Side-chain swaps in a minibinder against a bacterial PIN domain-containing protein

The target is a bacterial PIN domain-containing protein: MANDAARGTLVDSNVLIDLFTEDPTWCAWSFDRLAAAADRGPLLINHVIYAEVSVRFTRYEDLEEALGRDAFLRAELPWTAAFLAGKCFLGYRSRGGTKTSPLPDFFIGAHAAVMKLPLLTRDTARYRTYFPTVELITPES

The starting binder is: QSERSRKIKIRLLKMFLIFAKQQDFKDEEDREELKKRLLRLIKEVGGDADSEEIEELEELFEEFQ

Computed backbone of the complex, before any changes:
């Protein structure tokens, strides 16, 4: 019988992408942090994260083979998180942001916030600004 | 390391190998350096133990060459 409840971790796309194209130091960090998070509970991705990772693959079948069907749990983006992402985007525009549509980060941060999931990410500034209640797992933590 | 942690490491290596097969390496030295790094990681994850998952990694690695 388990003594502790397993807690899922939402994995930002930059952590997965760092395995391929970043400084070897960040590749090692991503590898080690993903392994450590998996020791504590399941690793989760959503459609937005999937889409961002997909940029690095030519064929759908290759990405499906790479991710597998049971290594990363594919969590649905809640409708309430989508709504929150839109509201955070309005805050971004009111602060002078120049993008004309919600950025992937708003959907990812909102998912973590609504579902109360820790978010594993290398890039923290926007999440701290718009999703201050989200527990971030970062190089600085 | 836990079994879940080990399975994730294997998955990450599979992902990297599938990505690497798509790349058009112009410099053979870069390709060989990548091969050395991948072999080191595969051995670190699998140690000396045989498993179906490690065999799949090794097959993917052979296809990469």
């Amino acid at each position: 019988m388990a003594n502790d409840a397993a807690r899922g971790t939402l994995v930002d796309s930059n952590v997965l992408i760092d395995l391929f194209t970043e400084d070897p130091t960040w590749c090692a960090w991503s590898f080690d942090r993903l392994a450590a998070a998996a020791d504590r509970g399941p690793l989760l991705i959503n459609h937005v994260i999937y889409a961002e990772v997909s940029v690095r693959f030519t064929r759908y079948e290759d990405l499906e083979e790479a991710l597998g069907r049971d290594a990363f749990l594919r969590a649905e983006l809640p409708w309430t998180a989508a709504f929150l992402a839109g509201k955070c985007f309005l805050g971004y525009r009111s602060r002078g942001g120049t993008k004309t549509s919600p950025l992937p980060d708003f959907f990812i941060g909102a998912h973590a916030a609504v579902m109360k999931l820790p978010l594993l990410t290398r890039d923290t500034a926007r999440y701290r600004t718009y999703f201050p209640t989200v527990e971030l797992i970062t190089p600085e933590s | 390391q836990s079994e879940r942690s080990r399975k994730i490491k294997i998955r990450l290596l599979k992902m990297f190998l599938i990505f690497a097969k798509q790349q058009d390496f112009k410099d053979e030295e870069d390709r060989e350096e990548l091969k050395k790094r991948l072999l080191r990681l595969i051995k670190e994850v699998g140690g000396d133990a045989d498993s179906e998952e490690i065999e799949e990694l090794e097959e993917l690695f052979e296809e990469f060459q």

All structures and effects on binding described here come from computational prediction, not laboratory measurement.

The first variant swaps Ser5 to Glu in the binder's first helix. The serine hydrogen-bonds to the backbone of target Ala35. Predicted engagement of the target wanes. The variant cannot be placed reliably, but glutamate probably loses that bond and brings negative charge near target Asp39. The starting design remains the parent sequence, on which the next variant is built.

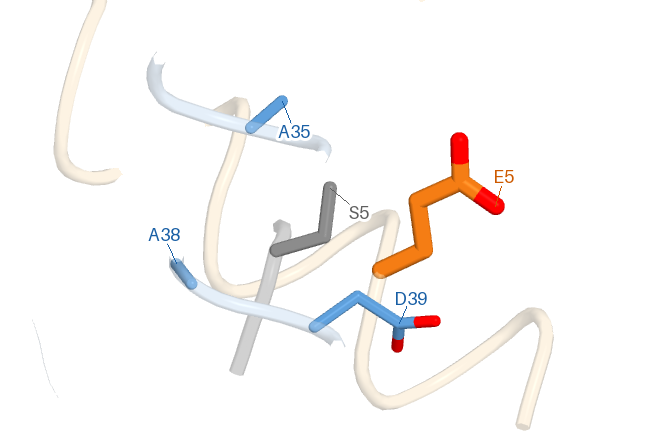
Ser5 to Glu, with the old side chain gray, the new one orange, and target Ala35, Ala38 and Asp39 blue. These views use one predicted model apiece and draw its polar contacts as dashes; some don't hold up in repeat predictions, and the text doesn't count them.

Next come Phe16 to Val, Ile18 to Val and Gln22 to Ile. Phe16 rests on target Phe20, and Ile18 on target Asp62, Glu65 and Ala66. Gln22 touches target Phe57 and hydrogen-bonds to the backbone on either side of it. The modelled interaction is roughly preserved, and the parent sequence stays. Val16 meets target Leu19, Val18 leaves target Asp62, and Ile22 reaches that aspartate but makes no hydrogen bonds. New packing may offset the losses.

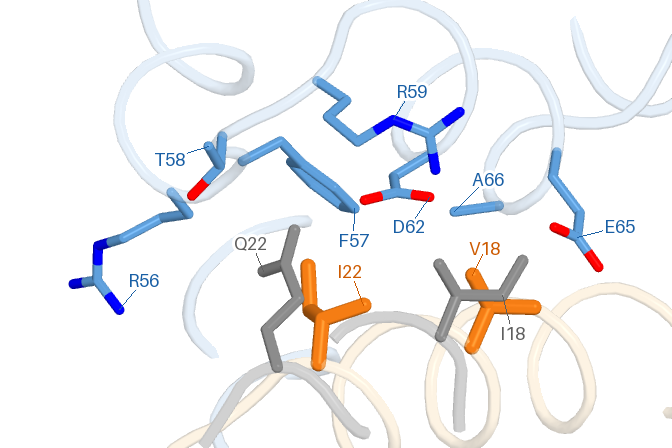
Ile18 to Val and Gln22 to Ile, with target Arg56, Phe57, Thr58, Asp62, Glu65 and Ala66.

Another variant combines Arg11 to Met, Phe16 to Tyr and Gln22 to Met. Arg11 hydrogen-bonds to the backbone of target Glu65, Ala66 and Leu67, while the other two lie against target Phe20 and Phe57. This variant shows reduced predicted binding and is dropped. No dependable pose emerges. Neither methionine can donate the original side-chain hydrogen bonds, a plausible cause, though no swap is isolated.

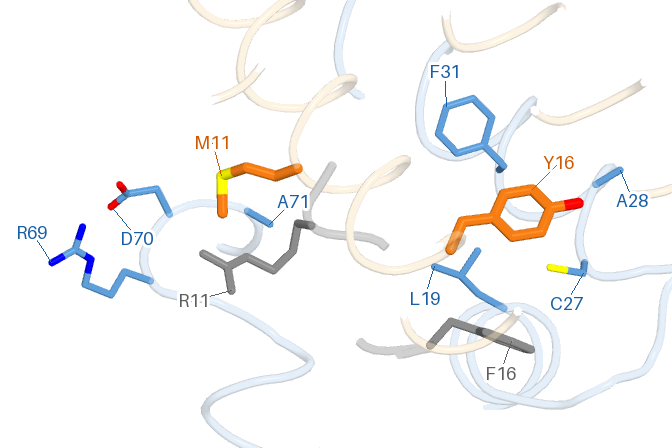
Arg11 to Met and Phe16 to Tyr, with target Leu19, Cys27, Phe31, Asp70 and Ala71.

Leu12 to Met alters a residue lying against target Phe31 and Leu34. Predicted engagement intensifies, and this becomes the parent sequence. Met12 keeps both neighbors and adds target Leu19, while binder Leu13 leaves target Phe31. The flexible, unbranched side chain may fit this hydrophobic patch more comfortably.

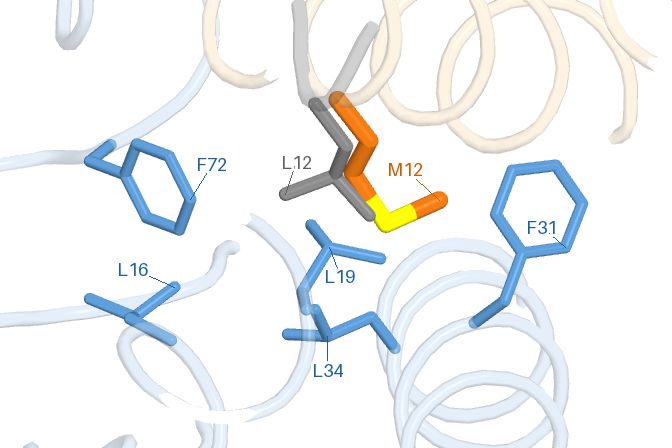
Leu12 to Met, with target Leu19, Phe31, Leu34 and Phe72.

Gln1 to Asn is paired with Phe16 to His. Gln1 grazes target Asp39, and Phe16 now lies against target Phe20 and Glu22. The computed interaction is essentially preserved, and neither swap is kept. Asn1 settles against the aspartate and His16 retains both partners, suggesting that position 16 tolerates a more polar ring.

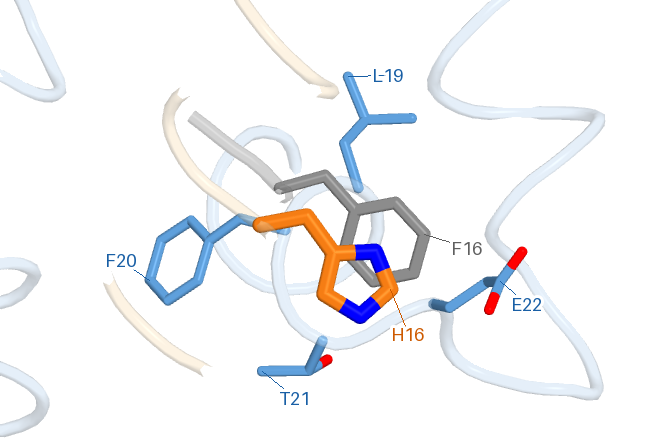
Phe16 to His, with target Leu19, Phe20, Thr21 and Glu22.

Arg11 to Ile comes with Ile18 to Val. In the parent sequence, Arg11 bonds to the backbone of target Glu65 and Ala66 and forms a salt bridge with target Asp70, while Ile18 covers target Asp62, Glu65 and Ala66. The variant shows reduced predicted binding and is discarded. Its placement is uncertain. Because Val18 appears in an earlier neutral combination, suspicion falls on isoleucine's inability to make side-chain hydrogen bonds at position 11, though both swaps could contribute.

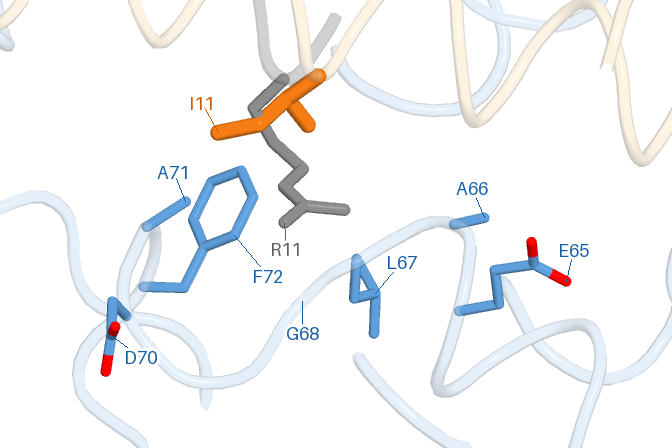
Arg11 to Ile, with target Glu65, Ala66, Leu67 and Asp70.

Met12 to Val shortens the side chain touching target Leu19, Phe31 and Leu34. Predicted engagement persists almost unchanged, and methionine stays. Valine loses target Leu34 but holds the other two. Both it and methionine reach target Leu19, unlike the original leucine, so fit may matter more than length.

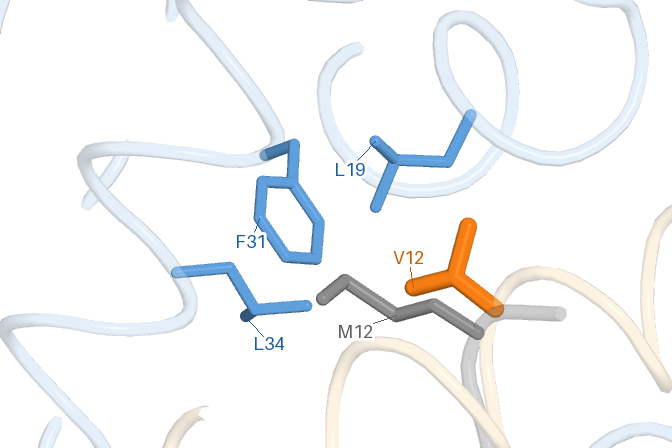
Met12 to Val, with target Leu19, Phe31 and Leu34.

Gln1 to Ser changes the terminal residue, which only brushes target Asp39. The modelled interaction is largely preserved, and the parent sequence stands. Serine finds no lasting partner, so this side chain probably contributes little.

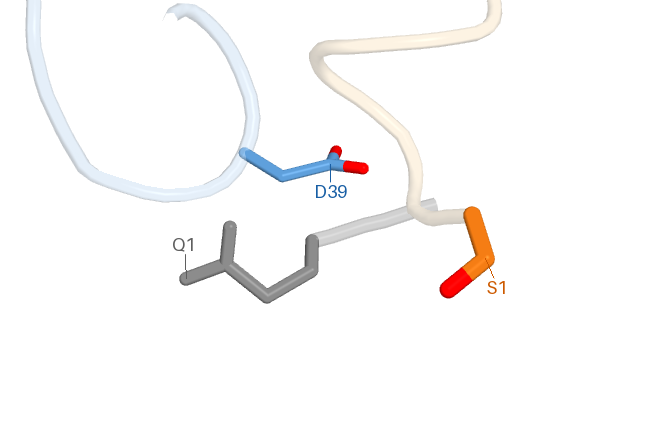
Gln1 to Ser near target Asp39, with the old binder laid onto the new pose.

Arg4 to Lys accompanies Phe19 to Gly. Arg4 bonds to the backbone of target Ala38 and touches target Gly41, while Phe19 lies among target Phe20, Thr21, Arg56 and Phe57. The variant shows reduced computed binding and is set aside. Both new residues make only glancing contact, and binder Gln22 loses its bond to target Arg56. Glycine removes a broad ring and tends to destabilize helices, while lysine offers fewer hydrogen-bonding options than arginine. Either could explain the decline.

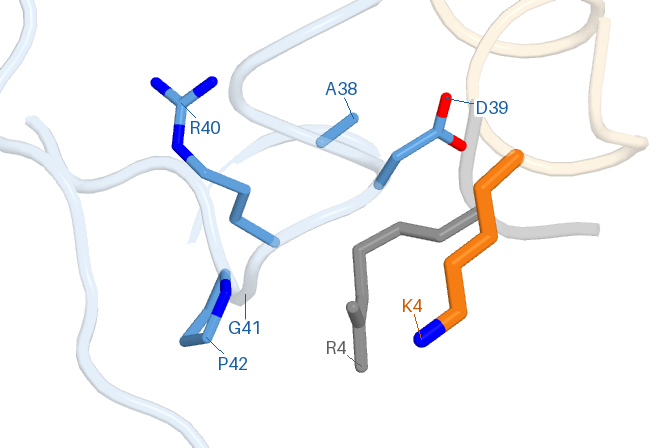
Arg4 to Lys, with target Ala38, Asp39, Gly41 and Pro42.

Ile18 to Thr changes the residue covering target Asp62, Glu65 and Ala66. Predicted engagement wanes, so isoleucine stays. Threonine no longer reaches target Glu65. Even acidic side chains have nonpolar stems, and the larger, hydrophobic isoleucine probably covers them better.

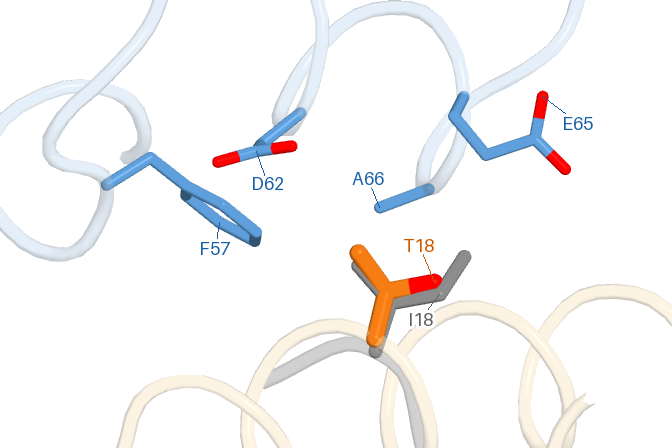
Ile18 to Thr, with target Phe57, Asp62, Glu65 and Ala66.

Arg11 to Gln replaces the residue that bonds to the backbone of target Glu65 and Ala66 and pairs with target Asp70. The modelled interaction is strengthened, and the swap enters the parent sequence. Glutamine gives up the salt bridge but keeps both hydrogen bonds and the packing against target Leu67 and Ala71. Backbone carbonyls are exposed where a helix ends, so this site seems to need a well-placed donor more than a charge.

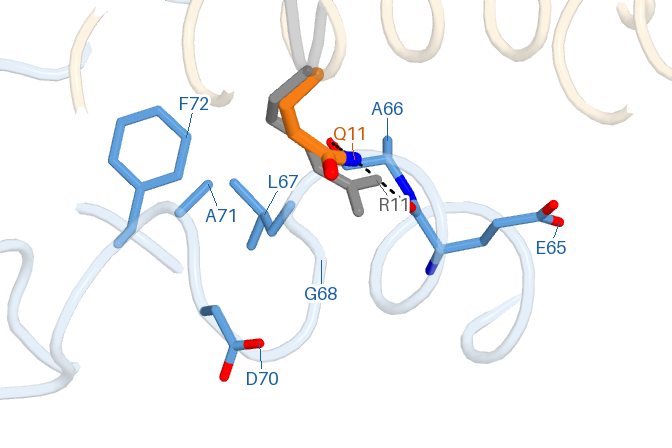
Arg11 to Gln, with target Glu65, Ala66, Leu67, Asp70 and Ala71.

Ser2 to Thr is combined with Leu41 to Lys. Ser2 hydrogen-bonds to target Asp39, whereas Leu41, in the binder's second helix, has no stable target contact. The variant shows improved predicted binding, and both swaps carry forward. Thr2 retains serine's bonds, and Lys41 forms a salt bridge with target Glu22. That charge pair is an attractive explanation, but neither swap is tested alone.

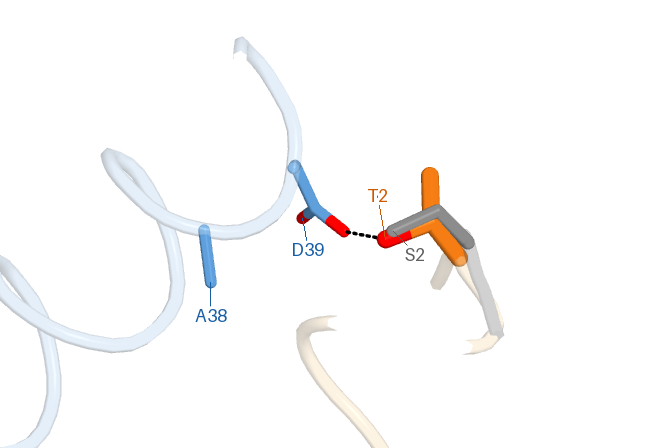
Ser2 to Thr, with target Ala38 and Asp39.

Lys14 to Met alters a first-helix residue with no consistent target partner. Computed engagement wanes, and lysine is retained. Methionine finds no partner either, although binder Lys9 and Met12 regain contact with target Ala35 and Phe31, respectively. The contacts do not explain this decline.

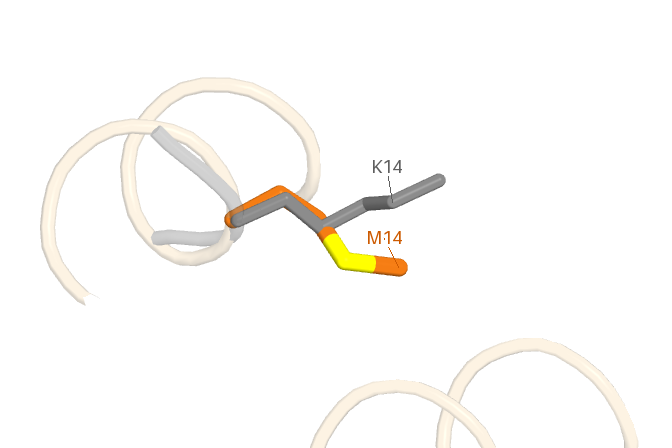
Lys14 to Met, with no target residue close enough to draw.

Leu13 to Val, Glu56 to Arg and Leu60 to Ile arrive together. Neither Leu13 nor Glu56 holds a target contact, and Leu60 skims target Glu65. The predicted interaction is strengthened, and all three join the parent sequence. Binder Arg56, in the third helix, forms a salt bridge with target Glu65, which binder Lys14 now also touches. Val13 and Ile60 remain peripheral. Reversing a negative charge beside an acidic patch plausibly helps, though its share cannot be separated.

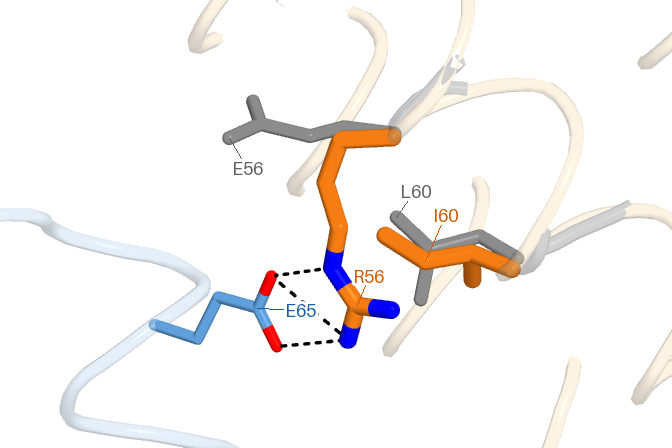
Glu56 to Arg and Leu60 to Ile, with target Glu65.

Gln1 to His is joined by Ile18 to Arg. Gln1 grazes target Asp39, and Ile18 now sits against target Phe57, Asp62, Glu65 and Ala66. The variant shows greatly reduced predicted binding and is rejected. His1 remains marginal, while Arg18 gains a salt bridge with target Asp62 but loses target Phe57 and Ala66. Since position 1 tolerates other swaps, lost hydrophobic packing at position 18 is the likelier cause.

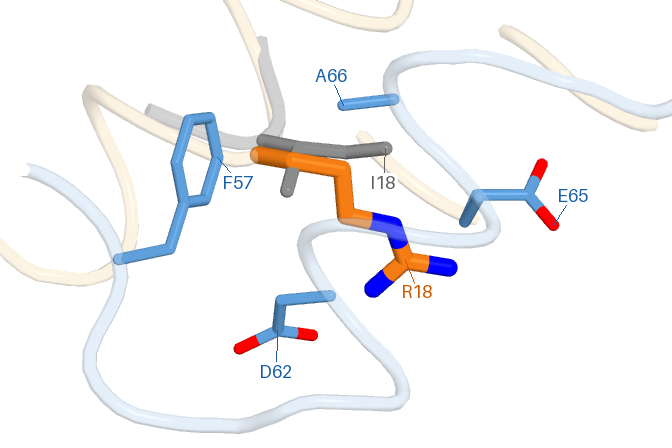
Ile18 to Arg, with target Phe57, Asp62, Glu65 and Ala66.

Gln11 to His comes with Ile18 to Val and Arg37 to Lys. Gln11 bonds to the backbone of target Glu65 and Ala66, Ile18 has the neighbors just described, and Arg37 pairs with target Glu22. Predicted engagement wanes, and the parent sequence stands. Lys37 keeps the salt bridge, but His11 shifts its bonds to target Ala66 and Leu67, and Val18 loses target Phe57. Altered hydrogen-bond geometry, thinner packing or both may be responsible.

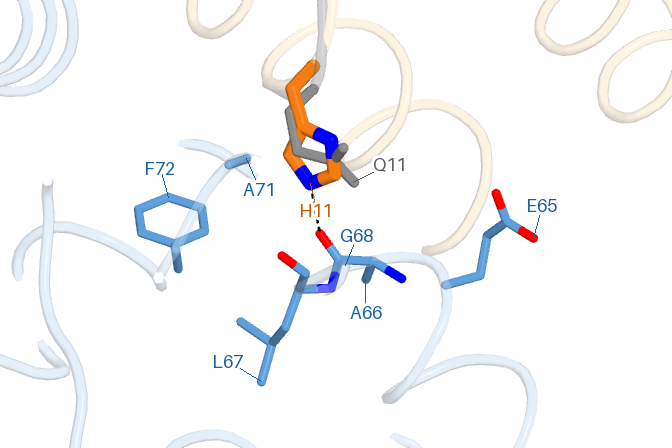
Gln11 to His, with target Glu65, Ala66, Leu67, Ala71 and Phe72.

The best design overall carries Ser2 to Thr, Arg11 to Gln, Leu12 to Met, Leu13 to Val, Leu41 to Lys, Glu56 to Arg and Leu60 to Ile. It is predicted to bind far better than the start, with a confidently modelled interface.

Its sequence is: QTERSRKIKIQMVKMFLIFAKQQDFKDEEDREELKKRLLRKIKEVGGDADSEEIERLEEIFEEFQ

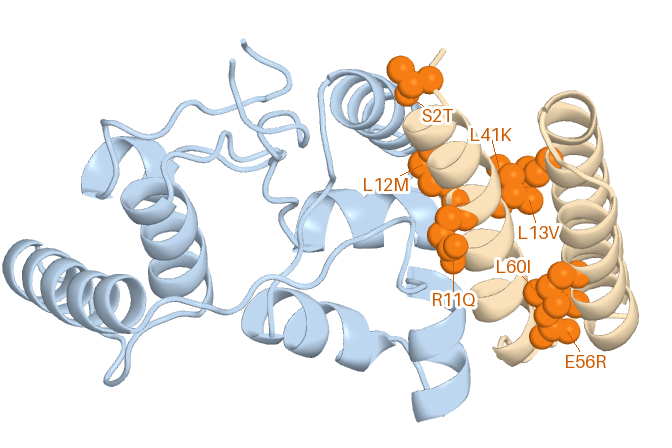
The final complex, with the target pale blue, the binder pale orange and side chains that differ from the start as orange spheres.

Against this target, the predictions favor a binder helix with a hydrophobic face formed by Ile8, Met12, Met15, Phe16, Ile18 and Phe19, although positions 8 and 15 are never varied. Position 12 suits methionine or valine reaching target Leu19. Position 18 favors isoleucine despite its acidic neighbors, and position 19 probably benefits from a large ring, while position 16 appears more tolerant.

Around that face, the predictions favor hydrogen bonds from binder Thr2 to target Asp39, and from binder Arg4, Gln11 and Gln22 to the target backbone, with the clearest evidence for glutamine at position 11. Positive side chains at binder positions 37 and 41, facing target Glu22, and at 56, facing target Glu65, also appear useful. The swaps to avoid, as modelled, are glutamate at position 5, methionine at 14 and threonine at 18. On evidence from combined swaps, the same goes for arginine at 18, nonpolar residues at 11, and lysine at 4 together with glycine at 19.